Minibinder variants against CusF

The target was the Cu/Ag efflux protein CusF from Sphingomonadales.

Target sequence: MKTKCILAASAVVLMAVGACSPEADKQQTPAPKETTAAAPASVQRGKGEGKITAIDTAKGTVTLDHGEIAALKWPPMTMGFEASADLLKGLKVGDRVAFELDWDGAKGRITRIEALPAS

Starting binder sequence: SEEEEVLREMRELMAMAANYIRANPGEEGRRAFYSLLRYMRRRARRKGLTHLIRRVERYMFRRYRRVLRAQ

This is the structural model for those sequences.
Amino acid sequence: MKTKCILAASAVVLMAVGACSPEADKQQTPAPKETTAAAPASVQRGKGEGKITAIDTAKGTVTLDHGEIAALKWPPMTMGFEASADLLKGLKVGDRVAFELDWDGAKGRITRIEALPAS
Amino acid sequence: SEEEEVLREMRELMAMAANYIRANPGEEGRRAFYSLLRYMRRRARRKGLTHLIRRVERYMFRRYRRVLRAQ
């Protein structure tokens, strides 16, 4: 018998259970059903291709004359999107690009963008 | 009918763009509005629905008159 492990695990957990009364939360406030607010219709992802018509790296925006964005059911159109300066590095007005964005219902943010190969 | 489909598409696109245009007044909102208008005109022409072009224009300008005034 060589097992002389003395496990002294004295965990004295003092539970201050006084006042723990979740039942009191039965206040039937007529919860104003917060919201029909559709939660997150808030972010939809899309991808497309287009031509850069303007870049503002100081404001962090790019304007794209883009083709269809099928996931969002968007037709070809011209819109400005938020894009970090790092994403726009090396791009210029007139470039054809492939891009991905997150759309929040009012603004789009570029998550990926890169120049298409010269044809 | 094809006319009803085009008008329904127009309404959906303008509803989609309304929040963007409202959040981005000025040049950005006008740019988006006019690019959609150009698309809808082309779509009506391709389908031979010339009378629809006037309805598309009237609806879009009436609905977004405030944004077009450059808030």

Nothing here rests on a binding measurement; all structures and outcomes are computed predictions.

1. The substitution p.Leu36Gln, in binder helix 2, ranked worse than the starting design, which remained the baseline (the best design so far, on which each variant was built). Leu36 had rested against target Pro75 and Met77, and with glutamine the binder could not be placed reliably. A polar amide probably suited these nonpolar neighbours poorly.

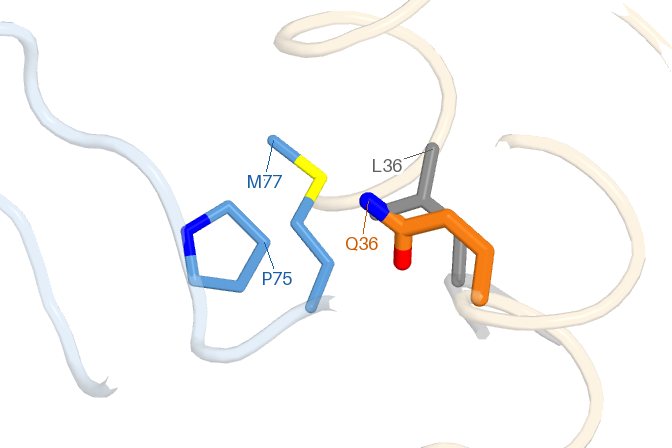
Close-up of p.Leu36Gln, with the old side chain in gray, the new one in orange, and target Pro75 and Met77 in blue. Throughout, dashed lines are the polar contacts of just the one model drawn; some don't hold up in repeat predictions, and the text doesn't count them.

2. In helix 1, p.Tyr20Leu was predicted to weaken binding. Tyr20 had lain against target Met79 and hydrogen-bonded to the backbone of target Gly80. The variant had no well-defined binding mode. Leucine is hydrophobic but lacks both the ring and the hydroxyl, and either loss may have mattered.

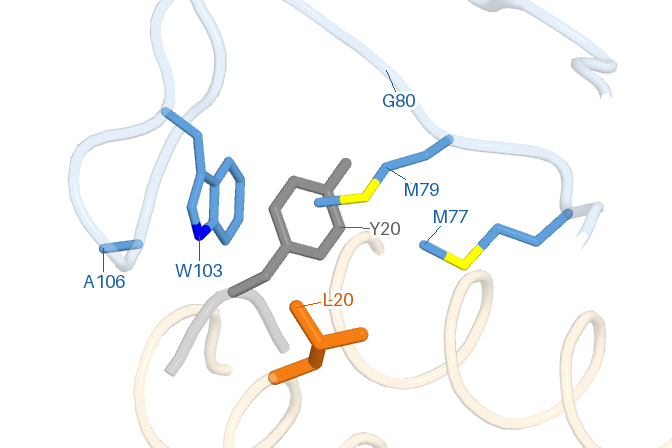
The p.Tyr20Leu site with target Met77, Met79, Gly80, Trp103 and Ala106.

3. The helix 2 variant p.Ser35Asn was expected to be a weaker binder. Ser35 had contacted target Met77 and formed a hydrogen bond to the backbone of target Thr78. Asparagine can also form hydrogen bonds, yet the modelled complex became uncertain, suggesting that the small size of serine mattered this close to the target strand.

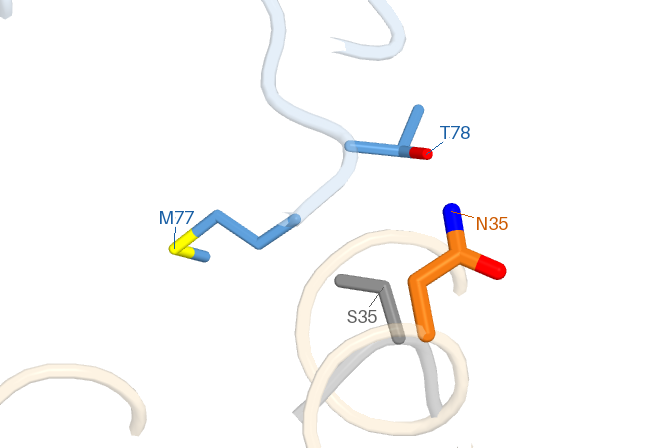
Variant p.Ser35Asn laid onto the baseline pose, beside target Met77 and Thr78.

4. With p.Arg31Gln, in helix 2, the design ranked far better. Arginine and glutamine both sat against target Thr78, so the contacts did not explain the gain. A shorter, uncharged side chain may have been easier to accommodate there. This variant became the baseline.

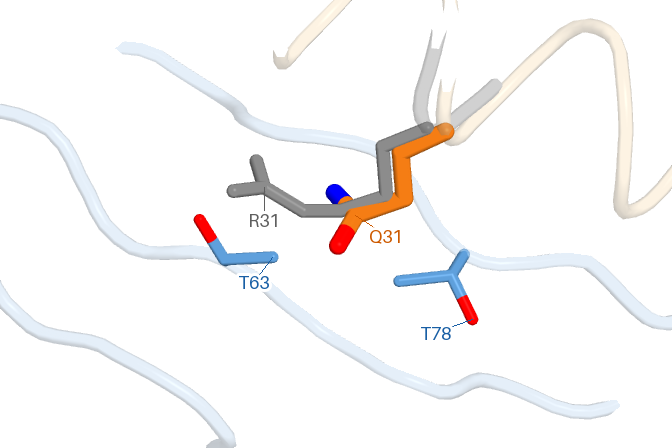
The p.Arg31Gln site with target Thr63 and Thr78.

5. A variant combining p.Leu13Lys in helix 1 and p.Glu28Asp in helix 2 was predicted to bind more tightly. Lys13 kept the contact that leucine had made with target Pro75 and added a hydrogen bond to the backbone of target Lys73. Position 28 gave up a salt bridge to target Lys59, with aspartate only grazing target Thr63 and Gly80. Elsewhere, binder Ala23 met target Ala106, binder Asn24 hydrogen-bonded to that residue's backbone, and binder Ala32 formed a main-chain hydrogen bond with target Thr78. Binder Asn19 lost its hydrogen bond to target Gly105 and its packing against Ala106. Neither substitution could be credited alone, and both were carried forward.

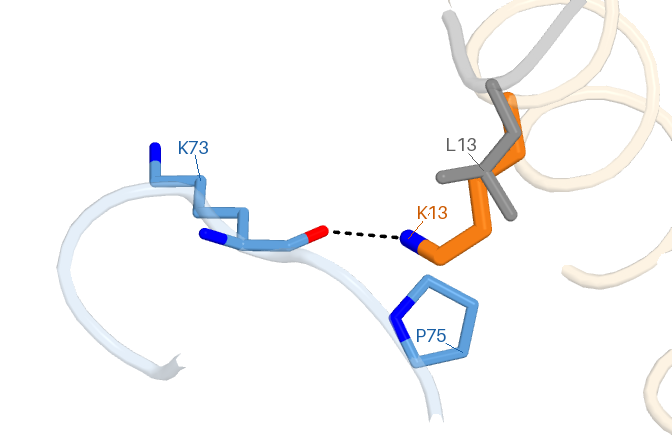
Close-up of p.Leu13Lys with target Lys73 and Pro75.

6. Together, p.Met16Leu in helix 1 and p.Ser35Met in helix 2 were computed to be strongly unfavorable. Met16 had leaned on target Trp74, while Ser35 had fitted against target Met77 and Thr78 and hydrogen-bonded to the latter's backbone. No dependable complex emerged. Extra bulk and a missing hydroxyl at position 35 were plausible causes, but could not be separated from the change at position 16.

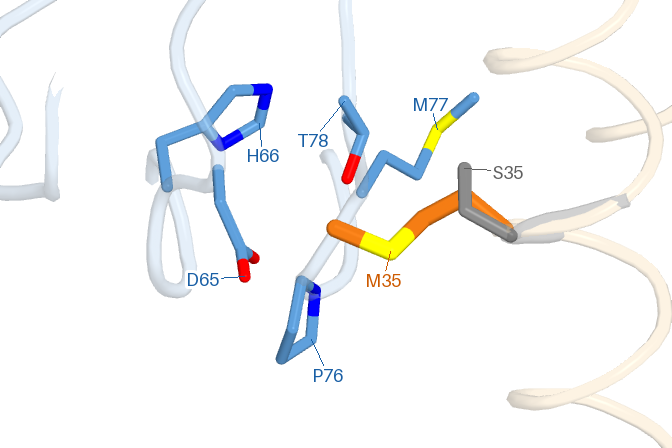
The p.Ser35Met substitution overlaid on the baseline pose, with target Asp65, His66, Pro76, Met77 and Thr78.

7. The p.Leu36Lys variant ranked far worse. In the baseline, Leu36 made a hydrophobic contact with target Met77; with lysine, the binder's placement was unresolved. As with glutamine earlier, the likely problem was a polar group, this time charged, facing a nonpolar surface.

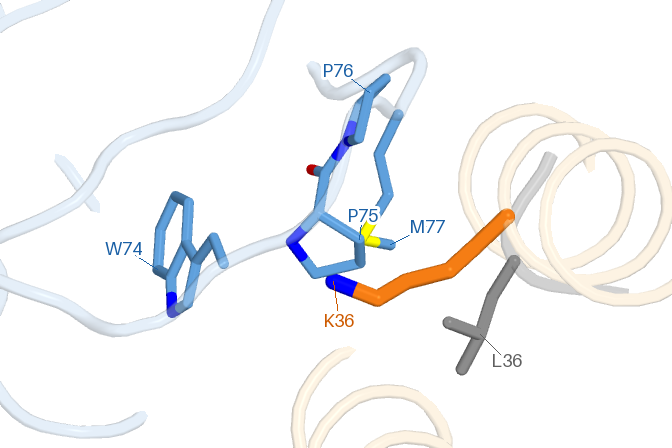
Variant p.Leu36Lys superimposed on the baseline pose, with target Trp74, Pro75, Pro76 and Met77.

8. A much weaker binder was expected from p.Tyr20Met. The baseline tyrosine lay against target Met79 and Trp103 while hydrogen-bonding to the Gly80 backbone, and the variant gave no trustworthy arrangement of the two chains. Methionine is long and flexible but, like leucine, apparently could not stand in for a flat ring with a polar tip.

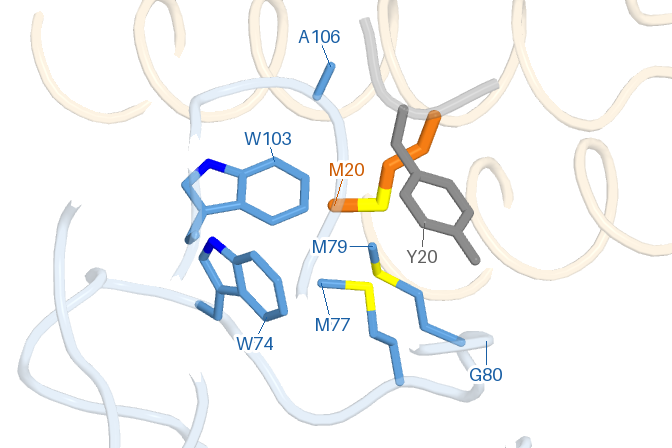
The p.Tyr20Met site among target Trp74, Met77, Met79, Gly80, Trp103 and Ala106.

9. The substitution p.Lys13Thr was predicted to weaken binding greatly. Threonine still contacted target Pro75, but the hydrogen bond to the backbone of target Lys73 disappeared, as did the one between binder Ala32 and target Thr78. Threonine was probably too short to reach the loop backbone as lysine had.

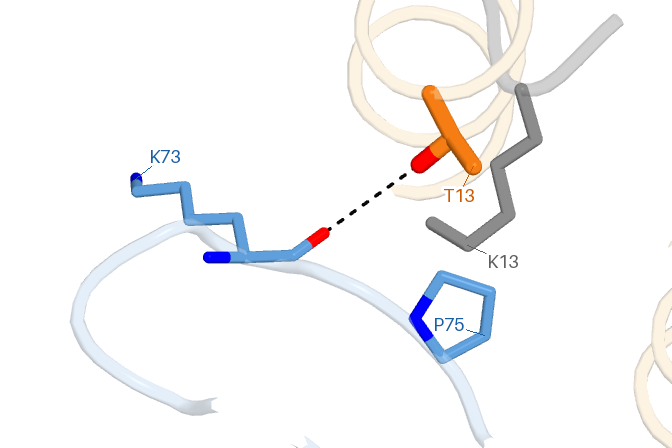
Close-up of p.Lys13Thr beside target Lys73 and Pro75.

10. In helix 2, p.Ala32Ile left the ranking essentially unchanged. Isoleucine retained the main-chain hydrogen bond with target Thr78 and added contacts with target Met77 and Met79. Binder Asn19 regained its packing against target Ala106, and binder Glu27 formed a salt bridge with target Lys59. However, packing was lost between binder Ser35 and target Thr78, and between binder Tyr39 and target Pro76. Gains and losses may have cancelled, and the baseline kept alanine.

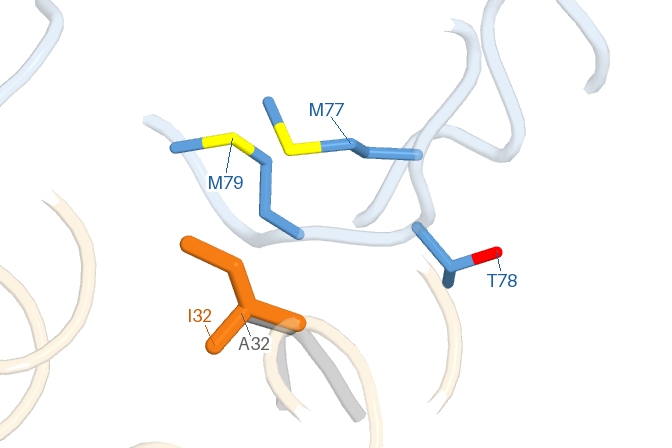
The p.Ala32Ile site with target Met77, Thr78 and Met79.

11. Further along helix 2, p.Arg38Met was computed to be unfavorable. Arginine had only brushed target Thr78, and methionine made no lasting contact with the target. So small a difference in contacts left the result largely unexplained.

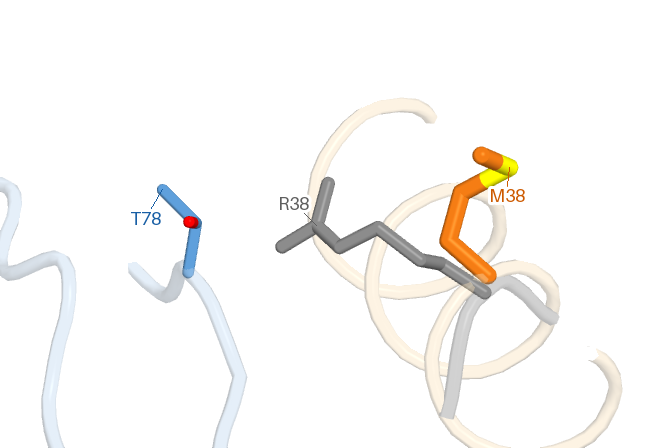
Close-up of p.Arg38Met with target Thr78.

12. The helix 1 pair p.Tyr20Gln and p.Ala23Met ranked far worse. It removed the tyrosine that had engaged target Met79, Gly80 and Trp103, and enlarged an alanine that had nestled against target Ala106 and Lys107. The complex could not be modelled with confidence. The earlier position 20 variants suggested that losing tyrosine could suffice, although crowding at position 23 may have contributed.

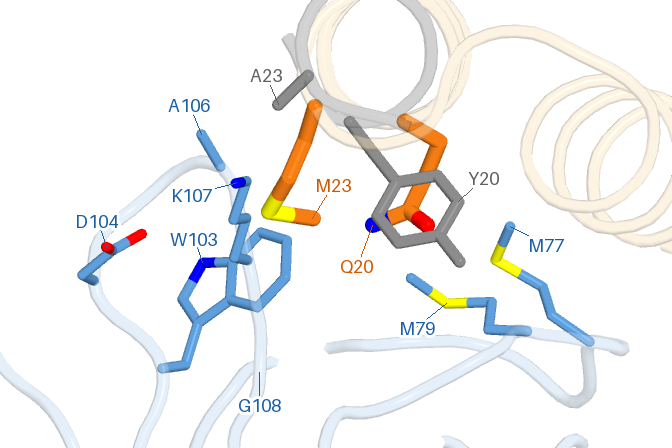
Substitutions p.Tyr20Gln and p.Ala23Met laid onto the baseline pose, with target residues including Met79, Trp103, Ala106 and Lys107.

13. With p.Asn19Tyr, in helix 1, the design was predicted to bind much more weakly. Both the old and the new residue made only glancing contact with target Gly105 and Ala106. The larger ring thus gained no packing, but the contacts gave no reason for so large a drop.

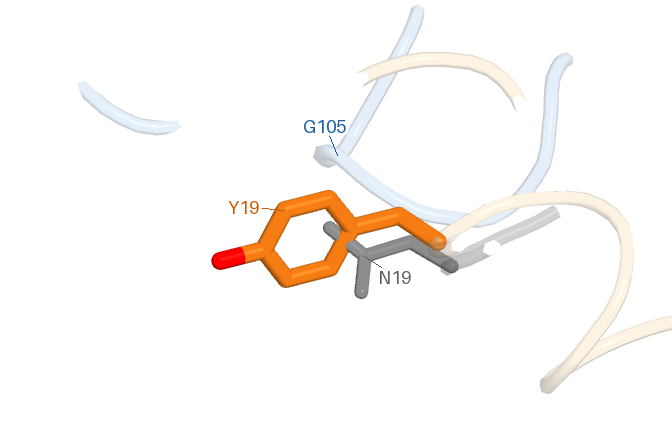
The p.Asn19Tyr site beside target Gly105.

14. The p.Ser35Glu variant was expected to be a far weaker binder. Serine had fitted closely against target Met77 and Thr78, whereas glutamate left the binding mode in doubt. A carboxylate cannot donate a hydrogen bond to the backbone as a hydroxyl can, but size was the likelier common cause, since every replacement tried here was larger than serine.

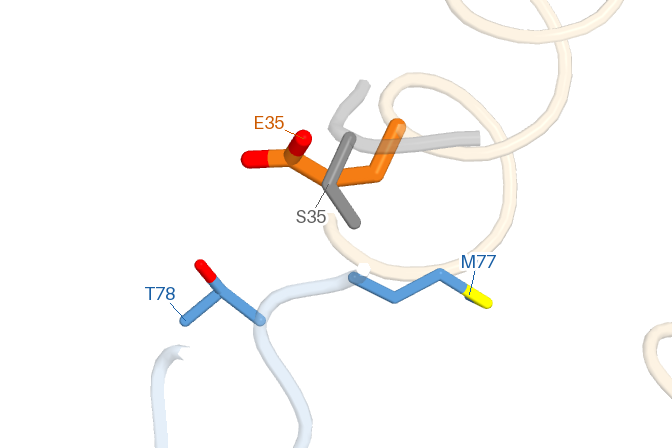
Close-up of p.Ser35Glu with target Met77 and Thr78.

15. The design ranked far worse with p.Lys13Gly. Glycine scarcely reached target Pro75 and made no hydrogen bond to target Lys73. Binder Ala32 also lost its hydrogen bond to target Thr78, and binder Leu36 its contact with target Met77. As with threonine, the effects extended to helix 2, suggesting that Lys13 helped to seat the whole binder. Glycine may also have destabilized helix 1.

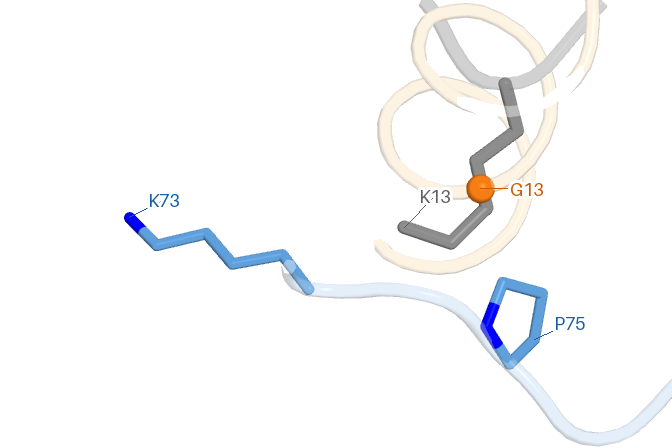
The p.Lys13Gly site with target Lys73 and Pro75.

16. A large weakening of binding was predicted for p.Asp28Gly. The faint contacts of aspartate with target Thr63 and Gly80 vanished. In addition, binder Ala23 parted from target Ala106 and Lys107, and binder Asn24 lost its hydrogen bond to the Ala106 backbone. A flexible glycine early in helix 2 may have loosened the adjoining binder loop.

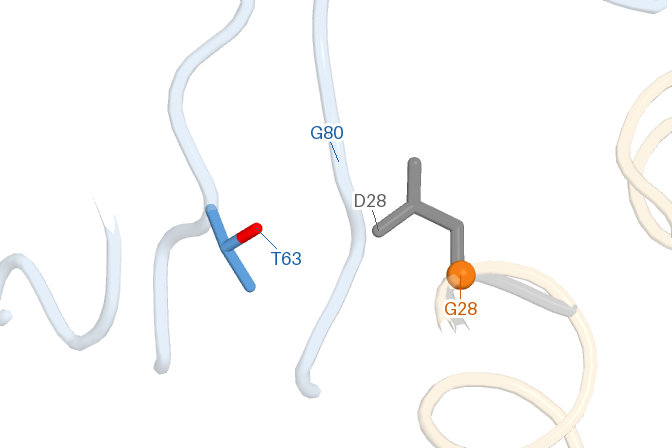
Close-up of p.Asp28Gly with target Thr63 and Gly80.

17. The combination of p.Ser35Tyr and p.Tyr39Gly, both in helix 2, was computed to be highly unfavorable. It put a large ring where serine had met target Met77 and Thr78, and removed the ring that had covered target Pro75 and Pro76. No reliable placement was found. Crowding at position 35 and lost packing at position 39 were both plausible, and their shares could not be told apart.

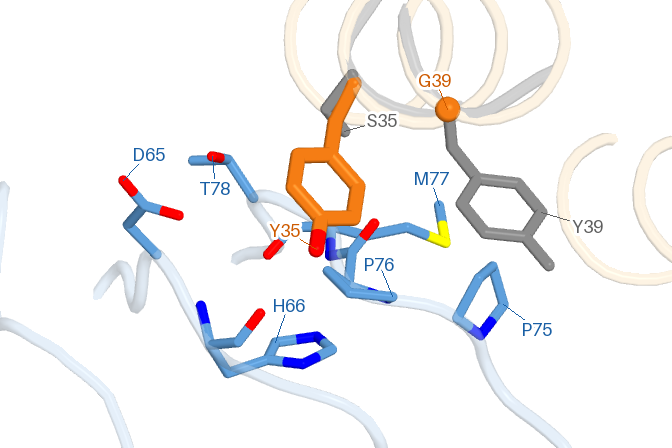
Substitutions p.Ser35Tyr and p.Tyr39Gly overlaid on the baseline pose, with target Asp65, His66 and Pro75 through Thr78.

18. The substitution p.Asp28Phe was predicted to strengthen binding. Where aspartate had only skimmed target Thr63 and Gly80, phenylalanine settled against target Thr61 and Gly80. A glycine leaves the face of a strand exposed, and the flat nonpolar ring probably covered this patch better than a short, charged side chain. This variant became the baseline.

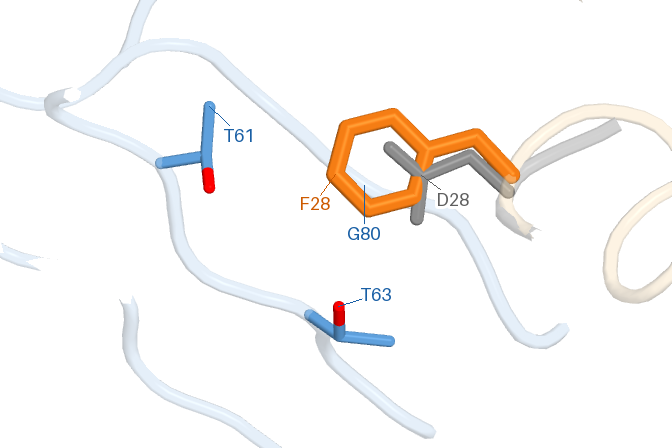
The p.Asp28Phe site with target Thr61, Thr63 and Gly80.

19. A variant carrying p.Lys13Leu in helix 1 and p.Phe61Arg in helix 3 ranked far worse. Leucine stayed against target Pro75 but lacked the hydrogen bond to target Lys73, while binder Met16 gained a contact with target Trp103. Binder position 61 had no persistent contact with the target as either residue. The lost hydrogen bond fitted the other position 13 results, but arginine may also have disturbed the binder's own fold, so neither substitution could be blamed alone.

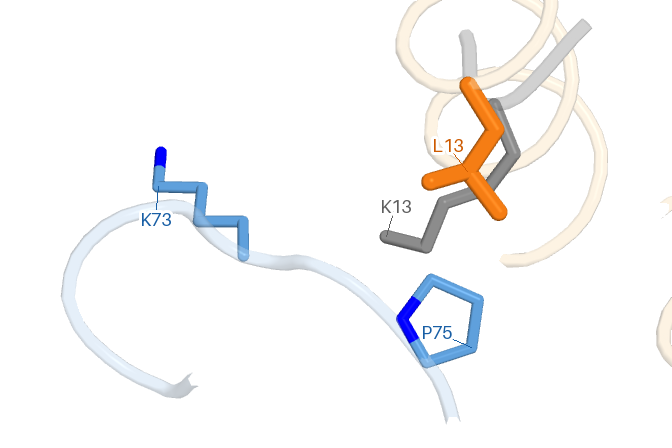
Close-up of p.Lys13Leu with target Lys73 and Pro75.

The best design overall was variant 18, which ranked far better than the start and had a confidently predicted interface. It differed from the start by p.Leu13Lys, p.Glu28Phe (by way of aspartate) and p.Arg31Gln.

Final binder sequence: SEEEEVLREMREKMAMAANYIRANPGEFGRQAFYSLLRYMRRRARRKGLTHLIRRVERYMFRRYRRVLRAQ

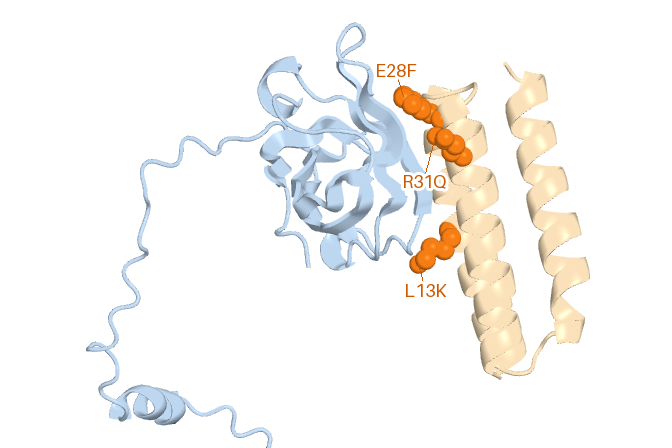
The whole final complex, with the target in pale blue, the binder in pale orange, and the side chains that differ from the start as orange spheres.

The predictions favored a binder whose first two helices combined nonpolar packing with hydrogen bonds to the CusF backbone, chiefly along target Lys73 to Gly80. On helix 1, they favored lysine at position 13, long enough to lie against target Pro75 and reach the Lys73 backbone. At position 20 they favored tyrosine, which met target Met79 and Trp103 and bonded to Gly80. Binder Met16 covered target Trp74 and Met77, and binder Ala23 and Asn24 held the target loop around Ala106, although none of these three was varied alone.

On helix 2, the predicted preferences were an aromatic ring at position 28 over target Thr61 and Gly80, glutamine rather than arginine at 31, a small serine at 35 bonded to the backbone of target Thr78, and a hydrophobic leucine at 36 against target Met77. Position 32 hydrogen-bonded through its main chain and accepted either alanine or isoleucine. Binder Tyr39 covered target Pro75 and Pro76, but its contribution was not isolated.

The predictions disfavored larger residues at binder position 35, polar or charged ones at 36, short ones at 13, glycine at 28 and every tested replacement of Tyr20. They also disfavored tyrosine at 19 and methionine at 38, so a position with little target contact was not necessarily free to change.